The binder, an antibody Fv, covers a surface of helix, strands and loops on its target, an HMA domain-containing protein from Agromyces. All structures and binding outcomes here are computed predictions rather than laboratory measurements. Residues are numbered sequentially along each chain.

Target sequence: MCGGGGHGAASETVFRDGTGSSGAPRARARVLAELPDAVVAEYDLTGLTCDNCVRHVTEEFVSLDGVQTVDVRLVVGGVSTVRVKADELLDPTAVAAAVDEAGYVLA

Starting design: VH: EVQLEESGPELVKPGASVKISCKASGYNISYYDMNWLRQKPGQGLEWIGWVLSDWTSYNEKFKDKATLTADTSSSIVYMHLSSLTSDDNAVYFCTRSNSNNALSYWGEGTLLTVSS VL: DILMTQTPLSLPVSLGDQASISCRSSQSVSSKKGKIFLEWYLQKPGQSPTLLIYKGSNRASGVPDRFSGSGSGTDFTLKISRVEAEDLGVYYCFQTLFSPYTFGAGTKLEVK

The predicted pose of the binder on its target:
């Protein structure tokens, strides 16, 4: 249920930062820290329901260029957070694509 | 030179709490995660969690046992362990990640003994 | 939680022998793009652990070239080409891809 149901239910990008006129969805990052060798940022997601959801999100985020670590705080039925430590702030469109590939929705 | 100095051995009674410290020198503790590990007598290593400034990540196993905090002004990281039992008898290590996110700097460990 | 299974748990050797230690994970600790989240540590008796290998195969600073790490996905190996007395102790593999980060149970390298 979690992997299959959550994946299918959350496959659409529901947030539109000008998609009707400007194109691809963009993820909003909450920048927590700028470190000498990294940037730490968080992304809010919905649709995560179990550990398989956490695993899928982790796999997509760690595959993005420059990602060092990923830490997911699961909130079933609410807004979960993905904390990313990366060489530099991630490309917002790449993050939006990764969330869509994982089958979830940016909050 | 990066150095991590842990507080000394603790002998406490069951039900008590303890606060173990890790004083860091040679770098700014706001820049690198400080990790804590547990090693019970004759056993392997367990990851407890990490702290970076106000941010923490915990092994779910320890979320009701351990609280990690950092005092950047004093360059000390703390681990508070609550409701101690003999199951908490162990050496506790603080360890800092390097730029490759591997654990390359280690404290000497703090021996915790909970005696009945 | 990712289970890290090390074999053997005890590895008796003669000094000068080659040693080989296996670490298997219950799920891949490599990303789809080939990033490896697997490290090896040595803990000598009475001491704190020290980093040997990071990202599966990279030797940490100061680690002799007789140590080598290999593998990907779920199957990793640490080899010591010629065991010296200073290599004795317990070896741990450690994954940092999925929280909680987990260690293997350790492999004790000891003299026959």
């Amino acid at each position: 249920m979690c992997g299959g149901g959550g994946h299918g239910a959350a496959s659409e990008t529901v947030f539109r930062d000008g998609t009707g006129s400007s194109g691809a969805p963009r993820a909003r990052a909450r920048v927590l820290a700028e470190l000498p060798d990294a940037v730490v940022a968080e992304y809010d997601l919905t649709g995560l329901t179990c550990d398989n959801c956490v695993r899928h999100v982790t796999e997509e985020f760690v595959s993005l260029d420059g990602v060092q670590t990923v830490d997911v705080r699961l909130v079933v039925g609410g807004v979960s957070t993905v904390r990313v430590k990366a060489d530099e702030l991630l490309d917002p469109t790449a993050v939006a694509a990764a969330v869509d590939e994982a089958g979830y929705v940016l909050a | 030179e990066v150095q991590l100095e842990e507080s000394g051995p603790e002998l406490v009674k069951p039900g008590a709490s303890v606060k173990i410290s890790c004083k860091a020198s040679g770098y700014n503790i706001s820049y690198y995660d400080m990790n804590w590990l547990r090693q019970k007598p004759g056993q392997g290593l367990e990851w407890i969690g990490w702290v970076l400034s106000d941010w923490t990540s915990y092994n779910e196993k320890f979320k009701d046992k351990a609280t990690l905090t950092a005092d950047t002004s004093s360059s000390i990281v703390y681990m508070h362990l609550s409701s101690l039992t003999s199951d908490d008898n162990a050496v506790y290590f603080c360890t800092r990640s390097n730029s490759n996110n591997a654990l390359s700097y280690w404290g000497e460990g703090t021996l915790l003994t909970v005696s009945s | 939680d990712i289970l890290m299974t090390q074999t053997p748990l005890s590895l008796p050797v003669s000094l000068g022998d080659q040693a080989s230690i296996s670490c298997r994970s219950s799920q891949s600790v490599s990303s789809k793009k080939g990033k490896i989240f697997l490290e090896w540590y040595l803990q000598k008796p009475g001491q704190s652990p020290t980093l040997l290998i990071y990202k599966g195969s990279n030797r940490a600073s100061g680690v002799p070239d007789r140590f080598s790490g290999s593998g990907s996905g779920t199957d990793f190996t640490l080899k010591i080409s010629r065991v010296e007395a200073e290599d004795l102790g317990v070896y741990y593999c450690f994954q940092t891809l999925f929280s909680p980060y987990t260690f293997g149970a350790g492999t004790k390298l000891e003299v026959k």

The heavy chain lies over the target's strands and the loop containing P36 and D37. The light chain covers the helical stretch from target R55 to S63 and the loop that follows.

## Heavy Y31F

Heavy Y31, in CDR-H1, rests against target P36. The model suggests that Y31F leaves affinity about where it was. Phenylalanine keeps the proline contact, so the tyrosine hydroxyl appears to add little. The starting design remains the best design so far.

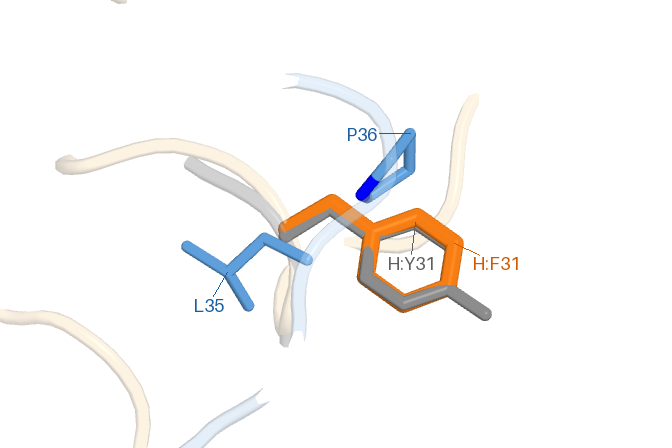
Heavy Y31F beside target L35 and P36, with the old side chain gray, the new one orange and target residues blue. These views use one predicted model apiece and draw its polar contacts as dashes; the text follows the consensus of the predictions, so the two can differ.

## Heavy S30Y

Heavy S30, in CDR-H1, only grazes target L35. Tyrosine here is predicted to disfavor binding, and the replacement is dropped. The design has no reliable modelled pose, so contacts cannot explain the result.

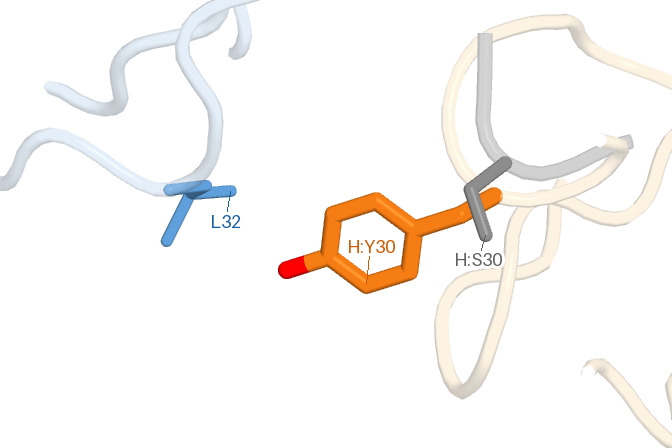
Heavy S30Y, overlaid on the earlier design's pose, near target L32.

## Heavy S99G

Heavy S99, in CDR-H3, lies against target D37. Incorporating S99G is not expected to alter affinity appreciably, and serine stays. Glycine gives up that contact and just brushes target Q68. Nearby, heavy N101 trades its hydrogen bonds to target Q68 and K85 for a bond to the Q68 backbone, which may partly compensate.

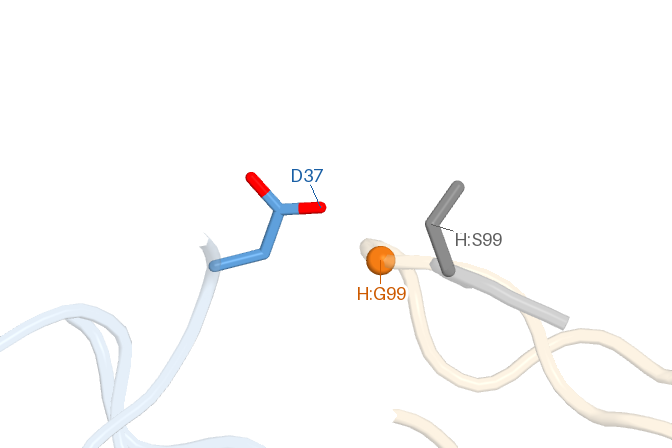
Heavy S99G beside target D37.

## Heavy Y31H

Histidine replaces heavy Y31, the ring resting on target P36. In the prediction, Y31H seems to help binding, and this becomes the best design so far. Histidine meets the same proline. Its smaller, more polar ring may suit this loop better than tyrosine or phenylalanine, but no new contact accounts for the gain.

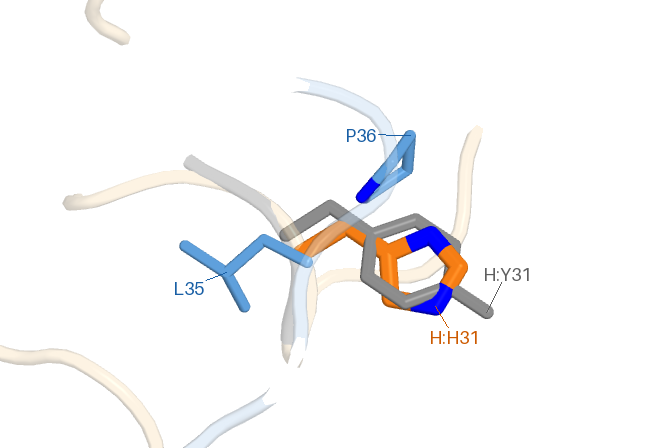
Heavy Y31H beside target L35 and P36.

## Light F98N

Light F98, in CDR-L3, lies across target R55, T58 and E59. The model suggests that F98N leaves affinity far lower than before, so phenylalanine stays. Asparagine makes only slight contact with T58. Although these helix residues are polar, their side-chain carbons offer a surface that a broad ring probably covers much better than a short amide.

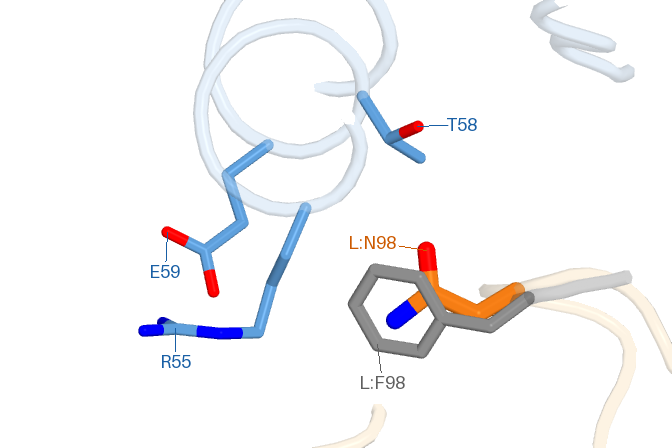
Light F98N beside target R55, T58 and E59.

## Light S31T

Light S31, in CDR-L1, skims target V62 and S63. S31T is computed to disfavor binding and is not kept. Threonine settles against V62, and light Q27 gains a hydrogen bond to target R55. These added contacts leave the decline unexplained.

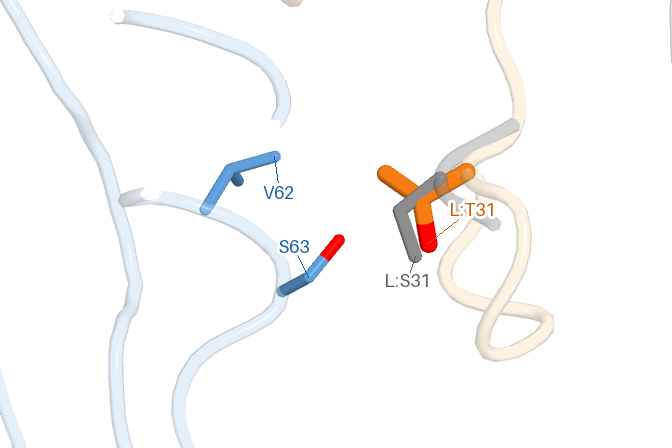
Light S31T beside target V62 and S63.

## Heavy N101S

Heavy N101, in CDR-H3, hydrogen-bonds to target Q68 and K85 and fits against T69 and K85. Incorporating N101S is predicted to reduce affinity, so asparagine is retained. Serine preserves the hydrogen bonds but loses the packing, suggesting that the longer side chain matters for the space it fills.

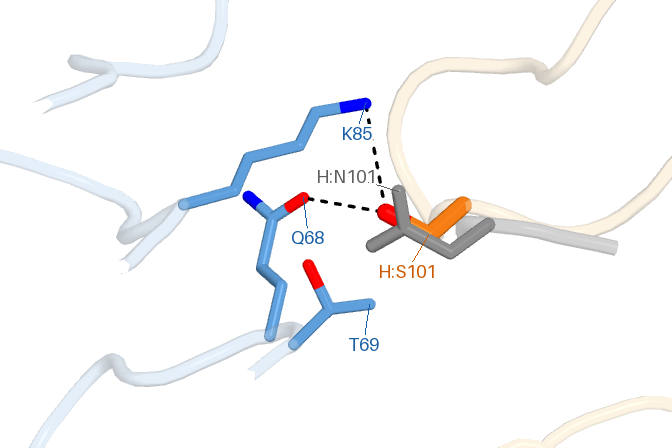
Heavy N101S beside target Q68, T69 and K85.

## Light K33N

Light K33, in CDR-L1, leans on target S63 at the end of the helix. K33N seems to help modelled binding and joins heavy Y31H in the best design so far. Asparagine keeps the contact and adds a hydrogen bond to the S63 backbone. Helix ends expose backbone carbonyls, which a short amide is probably well placed to satisfy.

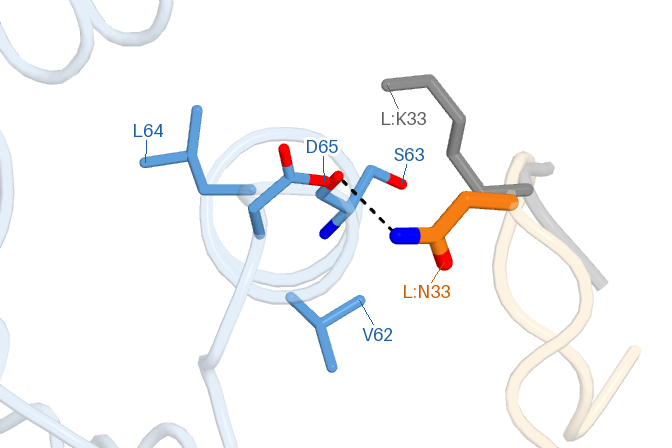
Light K33N beside target V62, S63, L64 and D65.

## Heavy H31Y

This replacement restores tyrosine where heavy H31 meets target P36. The model suggests that H31Y leaves affinity lower than before, and histidine stays. Tyrosine again contacts P36, so the cause remains unclear, but the preference for histidine holds with light N33 present.

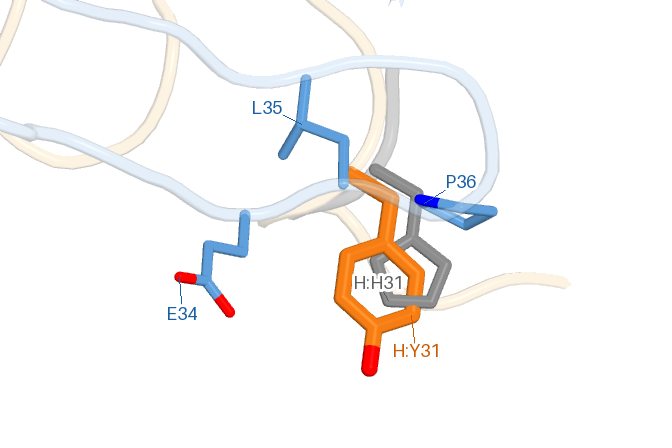
Heavy H31Y beside target E34, L35 and P36.

## Light F37L

Light F37, in CDR-L1, presses against target V62. F37L is predicted to disfavor binding strongly and is discarded. Leucine scarcely reaches the valine. Hydrophobic character alone appears insufficient, and the ring's reach and flat shape probably supply the fit.

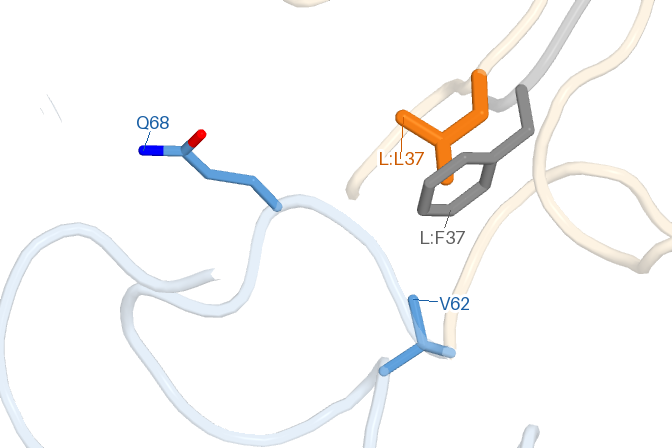
Light F37L beside target V62 and Q68.

## Heavy D33E

Heavy D33, in CDR-H1, makes marginal contact with target K85. Incorporating D33E is expected to boost affinity, and it is carried into the best design so far. Glutamate forms a salt bridge with K85. Its extra methylene likely brings the same negative charge within range of this strand lysine.

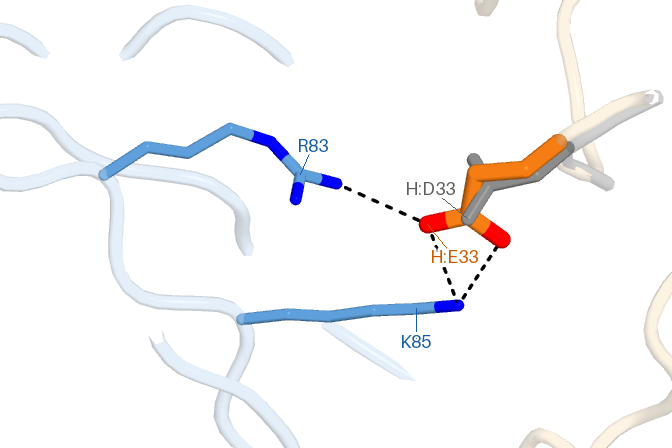
Heavy D33E beside target R83 and K85.

## Light K32I

Light K32, in CDR-L1, forms a salt bridge with target E60, lies against S63 and hydrogen-bonds to it through its own backbone. K32I seems to matter little for predicted binding, and lysine stays. Isoleucine retains only a glancing contact with S63, and heavy T56 loses its backbone hydrogen bond to target R73. These interactions may contribute little overall, as is common when polar groups can bond to water instead.

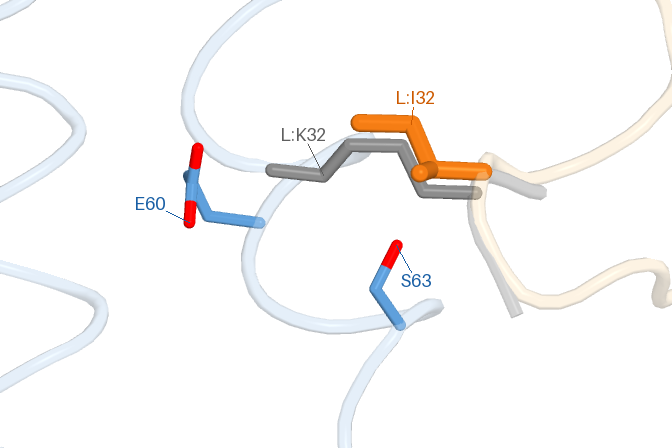
Light K32I beside target E60 and S63.

## Heavy W50Y

Heavy W50, in CDR-H2, sits against target D71 and R83 on the strands. The model suggests that W50Y leaves affinity roughly unchanged, so tryptophan is kept. Tyrosine hydrogen-bonds to both residues and still lies against R83, while light K32 loses its backbone bond to target S63. The new polar contacts may simply offset that loss and the smaller ring.

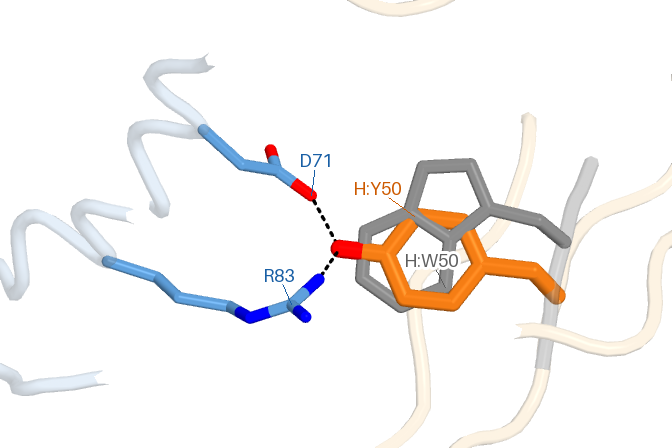
Heavy W50Y beside target D71 and R83.

## Light S31V

Valine replaces light S31, which has only faint contact with target V62 and S63. S31V has an essentially neutral influence on computed binding and is not adopted. Valine nestles against V62, and light N33 gains a hydrogen bond to the V62 backbone, but light K32 loses its backbone bond to S63. As with threonine in an earlier design, closer contact with V62 brings no apparent benefit.

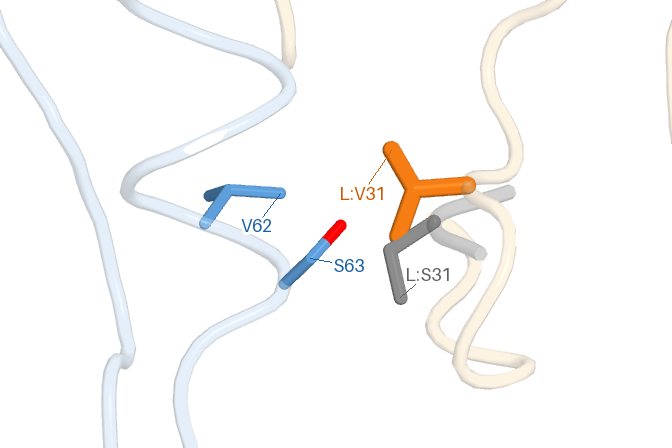
Light S31V beside target V62 and S63.

## Heavy Y32L

Heavy Y32, in CDR-H1, hydrogen-bonds to target D37 in the starting design but only brushes P36 and D37 in the best design so far. Incorporating Y32L is predicted to reduce affinity sharply, so tyrosine stays. Leucine merely grazes target K85. Such light contacts do not explain so large a loss; the tyrosine may instead support the shape of the binding loops.

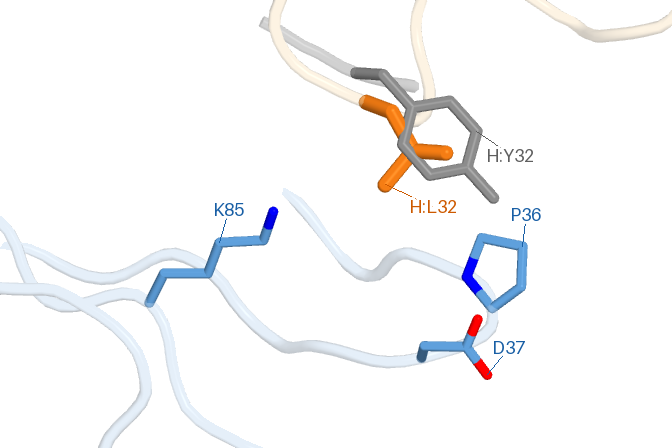
Heavy Y32L beside target P36, D37 and K85.

## Final design

The best design overall combines heavy Y31H, heavy D33E and light K33N. It is predicted to bind far better than the starting design, and its interface is modelled with confidence.

Final sequence: VH: EVQLEESGPELVKPGASVKISCKASGYNISHYEMNWLRQKPGQGLEWIGWVLSDWTSYNEKFKDKATLTADTSSSIVYMHLSSLTSDDNAVYFCTRSNSNNALSYWGEGTLLTVSS VL: DILMTQTPLSLPVSLGDQASISCRSSQSVSSKNGKIFLEWYLQKPGQSPTLLIYKGSNRASGVPDRFSGSGSGTDFTLKISRVEAEDLGVYYCFQTLFSPYTFGAGTKLEVK

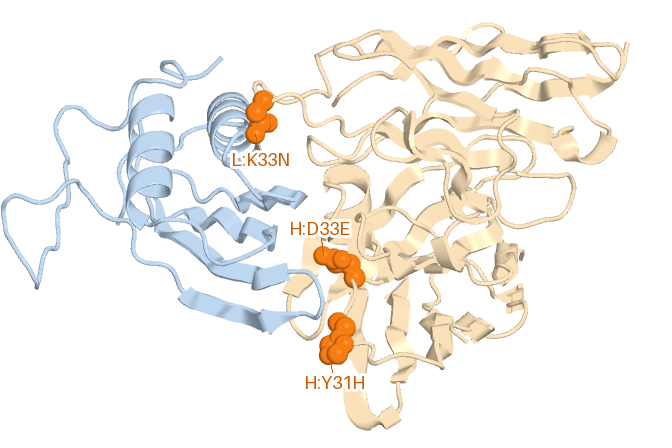
The final complex, with the target pale blue, the binder pale orange and side chains that differ from the start as orange spheres.

## What the target asks of a binder

On the target helix, the predictions favor aromatic cover: light F98 across R55, T58 and E59, and light F37 against V62. At the helix end, they favor asparagine at light 33, bonding to the backbone of target S63.

Around target K85, they favor side chains with enough reach: glutamate at heavy 33 for the salt bridge, and asparagine at heavy 101 for hydrogen bonding and packing together. Beside the target's P36 loop, they favor histidine at heavy 31 and tyrosine at heavy 32.

Heavy 50 tolerates tyrosine, heavy 99 glycine and light 32 isoleucine. Heavy W55, T56 and S57 and light K35 and L97 also contact the target but remain untested.

The predictions argue most strongly against the smaller, nonaromatic replacements tried at light F98, light F37 and heavy Y32. They also disfavor tyrosine at heavy 30, serine at heavy 101 and threonine at light 31.